A nanobody against a DUF3243 domain-containing protein

An arginine projects from a helix of the target, a DUF3243 domain-containing protein from Clostridiales Family XVII. Incertae Sedis, offering both a long aliphatic stem and a charged tip rich in hydrogen-bond donors. One turn away, a glycine leaves the helix surface open, and across the site lies a cluster of acidic residues. Every structure and outcome described here is computed, and none comes from a binding measurement.

Target sequence: MAKGVPGSFRDLKSRTAEKLRKGENDVPEDVVEMGNSMLNAGVEPKSPQDRVAKRMWKNSGPREKEALAGMVTRMAKDDNEKS

Starting nanobody: EVQLVESGGGLVQPGGSLRLSCAASGFTFSDYGMSWVRQAPGKGLEWIGRITRLGTTTFNPSLKSLVTISRDNSKNTLYLQMNSLRAEDTATYYCARVVWTPDPDIPSMTPALDYWGQGTTVTVSS

Predicted structure:
């Protein structure tokens, strides 16, 4: 798969957590871009959870994608802070 | 040091058009989303809209048909184009930098504005 395109939802979450640890800005907007790049590159889901995530993303408009990205980013942020 | 400097305000006649500029320095402009906010005399802040680092815009629904937000990352400059100006558009216009912060009420991130310019005043008067 292309560099910079996540291979799974787990990979997307891991990259999100890394961006937060590095102090990067606009991380939810990067999550939207990563999710869209997975669709555009035709990344195949490897699990039932990935299939659901892809289906939700494909059927979401921009506002819904931003909300989902905000939730993913918050999850990753909270997980980072448990360490 | 983060600095945002608005310009382009002034006196315009009703029905006119105006483009405001916001010059950014002290940070990597292309890494941040940006926002425009205005405050009419004696009133509270009214959010106009936001633009992502990649150029995607979101607007206050009540202003969507009247304004356009753009950016030129090569010039570190944010723009607000306003058309068909009316007396109620008289306000001080601010640009601001977008950051994302934990929402206090739901398990999500919400946009907030961490640095603001000094504002530029637009007066729409006959």
């Amino acid at each position: 798969m292309a560099k910079g395109v996540p291979g799974s939802f787990r990979d997307l979450k891991s990259r999100t957590a890394e961006k937060l640890r590095k102090g990067e800005n606009d991380v939810p907007e990067d999550v939207v871009e990563m999710g869209n790049s997975m669709l555009n590159a035709g990344v195949e889901p490897k699990s039932p959870q990935d299939r659901v995530a892809k289906r939700m993303w494909k059927n979401s408009g921009p506002r819904e994608k931003e909300a989902l990205a905000g939730m993913v980013t918050r999850m990753a942020k909270d997980d980072n802070e448990k360490s | 040091e983060v600095q945002l400097v608005e310009s382009g305000g002034g006196l315009v006649q009703p029905g006119g058009s105006l483009r405001l500029s916001c010059a950014a320095s002290g940070f990597t402009f292309s890494d941040y989303g940006m926002s425009w906010v205005r405050q009419a005399p004696g009133k509270g802040l009214e959010w106009i809209g936001r633009i992502t680092r990649l150029g995607t815009t979101t607007f206050n629904p009540s202003l969507k048909s009247l304004v356009t937000i753009s950016r030129d990352n090569s010039k570190n400059t944010l723009y607000l184009q306003m058309n068909s100006l009316r007396a109620e558009d008289t306000a001080t216009y601010y640009c601001a930098r977008v950051v994302w912060t934990p929402d206090p009420d739901i398990p999500s991130m919400t946009p907030a504005l961490d640095y603001w310019g000094q504002g530029t005043t637009v007066t729409v008067s006959s």

Numbering runs sequentially along each chain and follows no antibody scheme. The target's arginine, Arg74, hydrogen bonds to the binder's CDR3 backbone at Asp103, Ile106 and Ser108, while binder Met109 lies over the glycine, Gly70. Binder Trp100 spans target Asp26, Pro28, Glu29 and Glu66. CDR2 faces the acidic cluster, and CDR1 meets a target loop at Asn25. All mutations are in the binder, and each mutant is compared with the parent sequence, meaning the best design up to that point.

The CDR2 mutation p.Arg53Lys scores above the starting sequence. Lysine preserves the salt bridge to target Asp30, hydrogen bonds to the backbone of Asn25 and engages Asp26. Binder Asp31 also gains contact with target Asn25, although Met109 loses its packing against target Pro28. The smaller cationic group may fit more comfortably beside this loop, and Lys53 is carried forward.

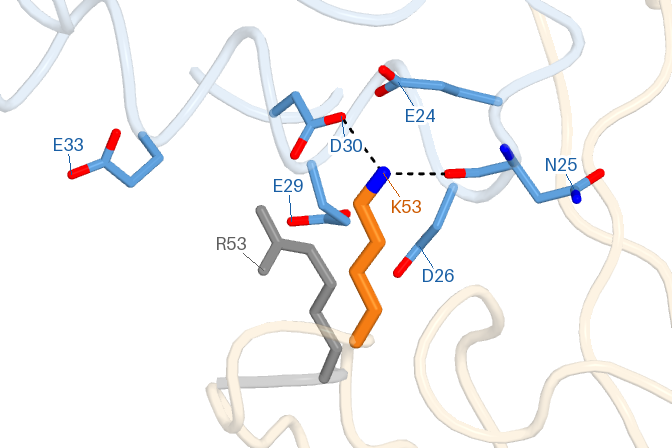
The p.Arg53Lys site, with the old side chain in gray, the new one in orange and target residues, including Asn25, Asp26 and Asp30, in blue. Here and below, any dashes link polar atoms that lie close in one sampled model; some don't hold up in repeat predictions, and the text doesn't count them.

In CDR3, p.Ile106Pro with p.Pro107Glu scores below the parent sequence. The backbone hydrogen bond from position 106 to target Arg74 disappears, and the new proline only grazes Met71. Glu107 replaces a light contact with a negative charge close to target Asp78. Either a reshaped loop or charge repulsion could account for the decline.

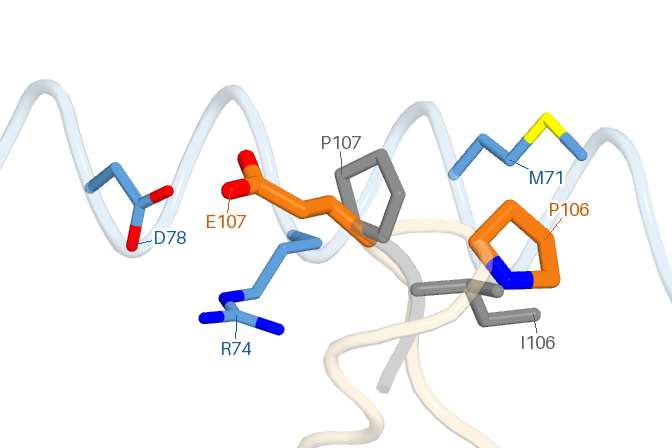
Mutations p.Ile106Pro and p.Pro107Glu beside target Met71, Arg74 and Asp78.

On its own, p.Met109Glu scores far below the parent sequence. Methionine rests against target Gly70, Thr73, Arg74 and Lys77 and shares a main-chain hydrogen bond with Gly70, whereas the mutant cannot be placed reliably on the target. Two basic neighbours might seem to invite a glutamate, but this patch probably presents their hydrocarbon stems, among which a carboxylate would be costly to bury.

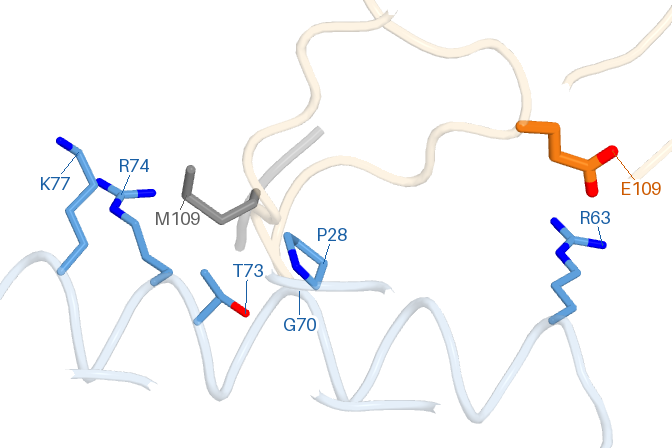
The p.Met109Glu mutant laid onto the parent's pose, near target Gly70, Thr73, Arg74 and Lys77.

Combining p.Asp103Glu and p.Pro107Gln gives a mutant that scores below its parent. Glu103 retains the backbone hydrogen bond to target Arg74, and Gln107 lies more fully against that arginine than proline does. In CDR1, however, Asp31 lets go of target Asn25. The local contacts do not explain the decline, though removing proline may loosen the loop.

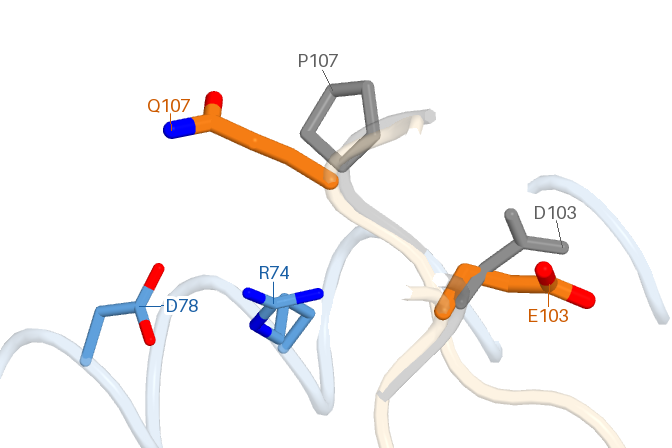
Mutations p.Asp103Glu and p.Pro107Gln with target Arg74 and Asp78.

With p.Tyr32Arg and p.Arg50Gly, the nanobody scores far below the parent sequence. In the parent, Tyr32 leans on target Asn25 and hydrogen bonds to it, while Arg50 forms a salt bridge with target Glu66. The mutant yields no dependable model of the complex. Two separate attachments are removed at once, so their contributions cannot be told apart.

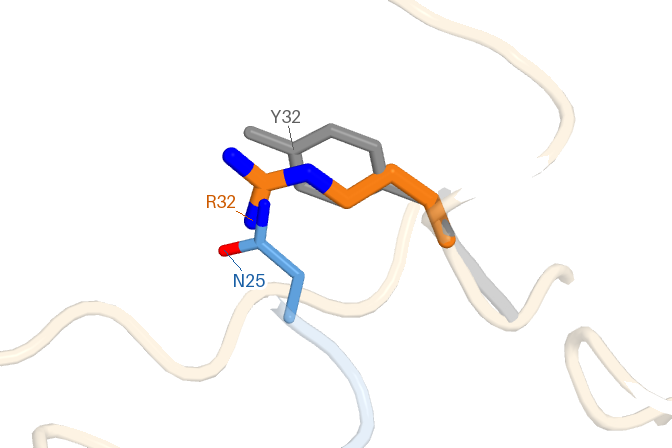
The p.Tyr32Arg site beside target Asn25, with the mutant laid onto the parent's pose.

The pair p.Asp31Ser and p.Thr58Tyr scores above the parent sequence. Serine gives up the aspartate's hydrogen bonds to target Asn25, but tyrosine reaches target Pro62 and Glu66 from a position where threonine makes no lasting contact. Target Asp26 gains a hydrogen bond to the backbone of binder Gly33 and loses those to Lys53 and Trp100. The added aromatic packing is a plausible source of the gain, although it is not tested alone. Both mutations are carried forward.

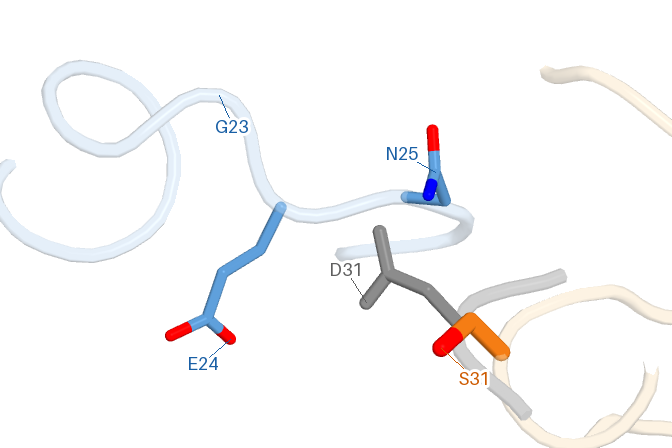
Mutation p.Asp31Ser next to target Gly23, Glu24 and Asn25.

A mutant bearing p.Val98Lys and p.Met109Tyr scores below this new parent. Valine only brushes target Asp26, whereas lysine forms salt bridges with Glu29 and Glu66. Tyr109 keeps the main-chain bond to target Gly70 but no longer packs against it. Packing also lapses between binder Tyr58 and target Glu66, and between binder Trp100 and target Asp26. The new ion pairs apparently do not compensate for a poorer fit.

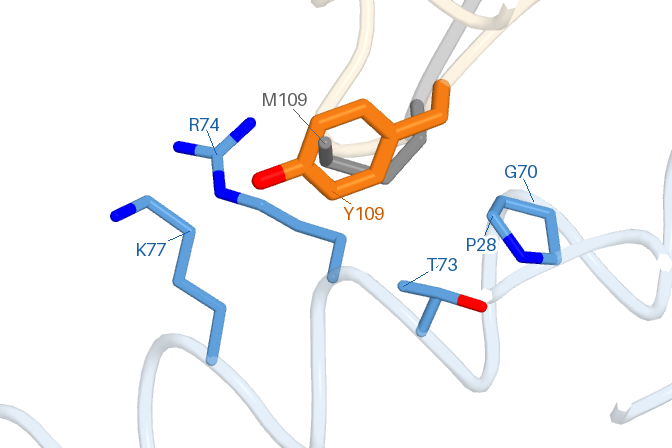
Mutation p.Met109Tyr among target Pro28, Gly70, Thr73, Arg74 and Lys77.

Together, p.Leu54Lys and p.Pro102Thr score far below the parent sequence. Leucine sits against target Glu33, which lysine scarcely reaches despite its complementary charge. Thr102 still meets target Arg74 and Lys77, as proline does, but binder Met109 loses its packing on Gly70. Lost contact in CDR2 and a less rigid CDR3 may both contribute.

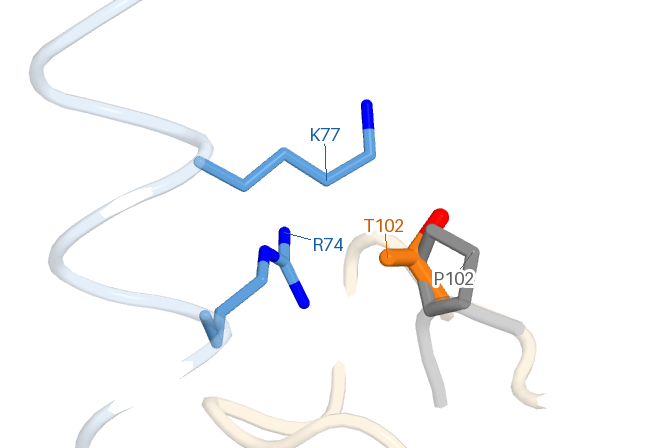
Mutation p.Pro102Thr facing target Arg74 and Lys77.

The p.Phe59Tyr mutant scores about level with its parent. Position 59 loses a backbone hydrogen bond to target Arg63, while binder Lys53 and Trp100 recover their bonds to target Asp26. These shifts may offset one another, and Phe59 stays.

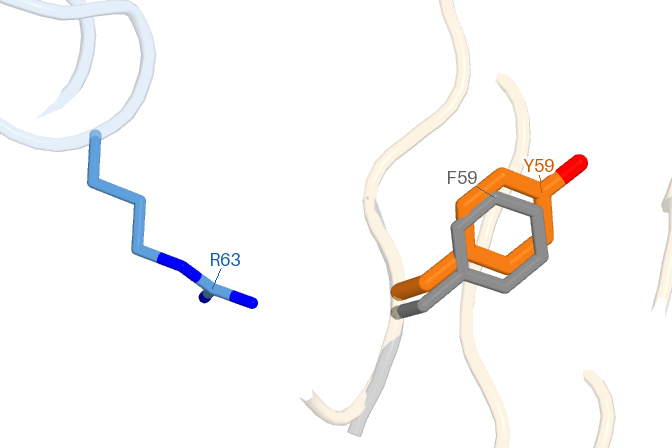
Mutation p.Phe59Tyr near target Arg63.

Pairing p.Tyr32Phe with p.Met109Gly produces a mutant that scores far below the parent sequence, and no trustworthy bound arrangement emerges. Phenylalanine lacks the hydroxyl with which Tyr32 can hydrogen bond to target Asn25, and glycine removes the whole side chain that covers the target helix from Gly70 to Lys77. The result agrees with a need for nonpolar bulk at 109, though the missing hydroxyl may share responsibility.

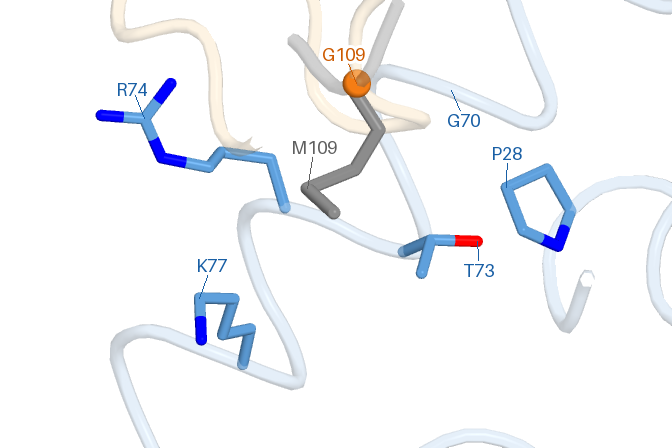
The p.Met109Gly site near target Gly70, Thr73, Arg74 and Lys77, with the mutant laid onto the parent's pose.

Mutations p.Tyr58Thr and p.Ile106Glu also score far below the parent sequence. Threonine abandons the tyrosine's contacts with target Pro62 and Glu66. Glu106 maintains the backbone bond to target Arg74, but binder Ser108 loses its hydrogen bond to the backbone of target Met71, and binder Arg50 loses a salt bridge that the parent makes to target Glu29. Earlier designs manage with Thr58, so the size of the fall suggests an added cost from glutamate.

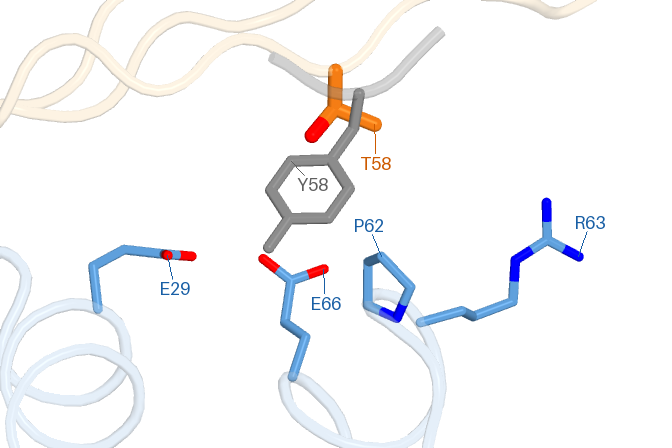
Mutation p.Tyr58Thr with target Glu29, Pro62, Arg63 and Glu66.

When p.Ser31Ala accompanies p.Ser108Thr, the mutant scores roughly on a par with its parent. Alanine, like serine, only skims target Asn25 and Asp26. Thr108 reproduces the serine's packing and hydrogen bond with target Met71, along with the backbone bond to Arg74, so either small hydroxyl side chain seems to serve. Neither mutation is retained.

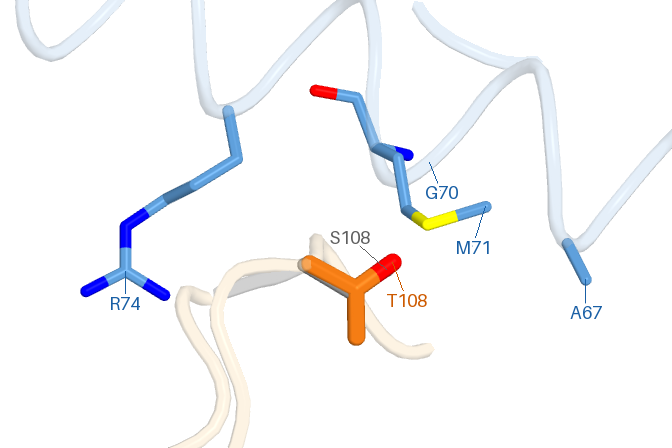
Mutation p.Ser108Thr beside target Ala67, Gly70, Met71 and Arg74.

The combination of p.Tyr32Thr and p.Lys53Arg scores far below the parent sequence. Threonine loses the tyrosine's hold on target Asn25. Arg53 keeps the salt bridge to target Asp30, but trades the bond to the Asn25 backbone for one to Asp26 and brings its charge near target Lys19. Binder Gly33 and Trp100 both lose contacts with Asp26. A weakened grip on the target loop, perhaps compounded by repulsion, is the likely cause.

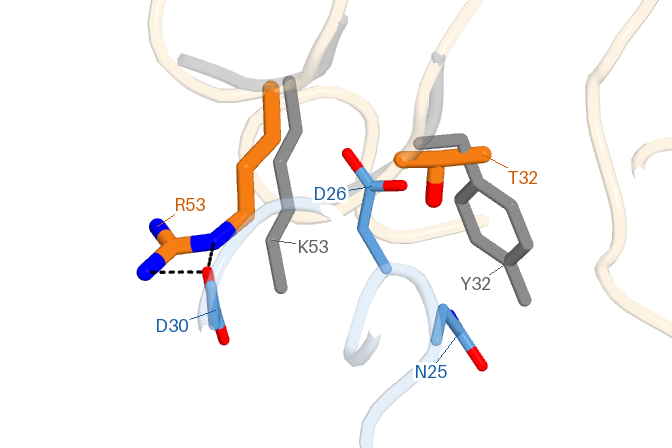
Mutations p.Tyr32Thr and p.Lys53Arg around target Asn25, Asp26 and Asp30.

Introducing p.Thr52Ser and p.Val98Ser leaves the nanobody scoring far below its parent. Position 52 still lies against target Glu29, position 98 remains at the fringe of target Asp26, and the only contact lost is between binder Tyr58 and target Pro62. The contacts explain little of so large a drop. The original beta-branched side chains may help to brace their loops.

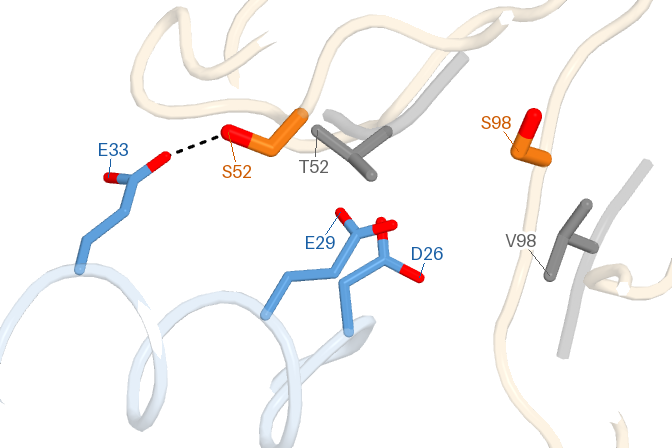
Mutations p.Thr52Ser and p.Val98Ser with target Asp26, Glu29 and Glu33.

The single mutation p.Ser31Lys scores about the same as the parent sequence. Lysine makes only glancing contact with target Asn25 and Asp26, as serine does, and its charge finds no salt-bridge partner. The parent is unchanged.

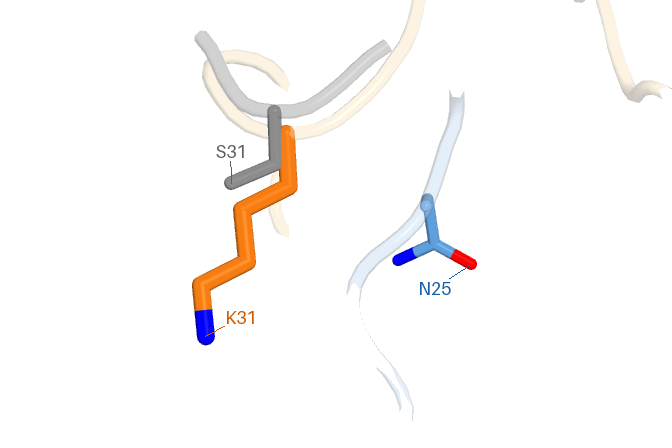
Mutation p.Ser31Lys near target Asn25.

With p.Ser31Thr and p.Leu54Tyr, the mutant scores above the parent sequence. Thr31 turns a marginal contact into a hydrogen bond with target Asn25. Where leucine meets only target Glu33, tyrosine stretches along Glu29, Asp30 and Glu33 and hydrogen bonds to Asp30. Binder Lys53 shifts its packing from target Asp26 to Glu29, which loses its salt bridge with binder Arg50. A broad ring with a polar tip appears well suited to this acidic helix, although Thr31 may contribute too. Both mutations are carried forward.

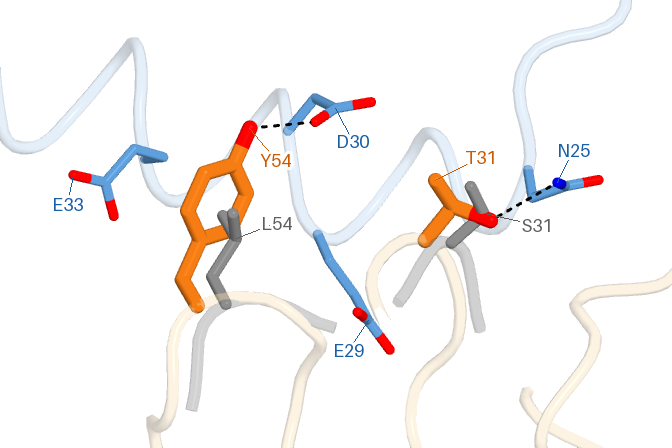
Mutations p.Ser31Thr and p.Leu54Tyr with target Asn25, Glu29, Asp30 and Glu33.

The double mutant carrying p.Arg50Ser and p.Tyr54Asn scores far below that parent, and its position on the target cannot be predicted with confidence. Serine cannot replace the arginine's salt bridge to target Glu66, and asparagine is probably too small to cover the helix from Glu29 to Glu33. Both mutants lacking Arg50 fare badly, which points to a role for its charge, but each carries a second mutation.

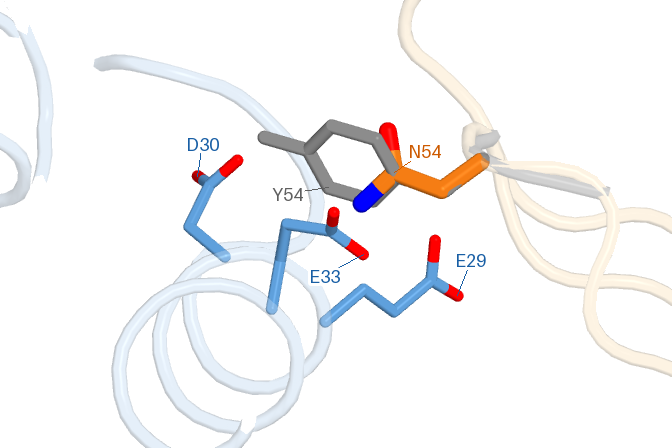
The p.Tyr54Asn site beside target Glu29, Asp30 and Glu33, with the mutant laid onto the parent's pose.

The best design overall carries p.Asp31Thr, p.Arg53Lys, p.Leu54Tyr and p.Thr58Tyr. It scores far above the starting sequence, and its interface is predicted with confidence.

Final nanobody: EVQLVESGGGLVQPGGSLRLSCAASGFTFSTYGMSWVRQAPGKGLEWIGRITKYGTTYFNPSLKSLVTISRDNSKNTLYLQMNSLRAEDTATYYCARVVWTPDPDIPSMTPALDYWGQGTTVTVSS

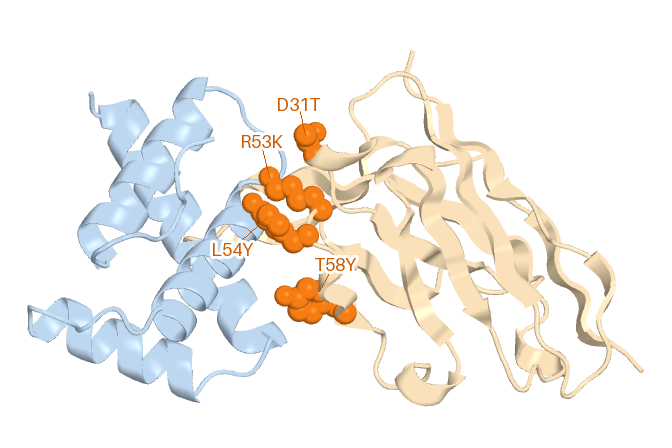
The whole final complex, with the target in pale blue, the binder in pale orange and the side chains that differ from the start as orange spheres.

Against the acidic part of this target, the predictions favor well-placed positive charges surrounded by aromatic packing. Binder Arg50 pairs with target Glu66, and lysine is preferred to arginine at 53, opposite target Asp30. The favored design has tyrosines at 54 and 58, covering the target helices around Glu33 and Pro62. Binder Tyr32 holds target Asn25, and Trp100, which is never varied, bridges the middle of the site. Position 31 is permissive, with threonine offering a hydrogen bond.

Around target Arg74, the predictions favor a CDR3 that presents its backbone for hydrogen bonding, with serine or threonine at 108 and the flexible, nonpolar methionine at 109 over target Gly70. Glutamate at 109 is the clearest thing to avoid. Paired mutations also argue against tyrosine or glycine there, acidic residues at 106 and 107, replacing the prolines at 102 and 107, and shrinking the side chains at 32, 50, 52 or 98. An extra charge that matches the target's does not by itself promise stronger predicted binding, particularly when close packing is lost to make room for it.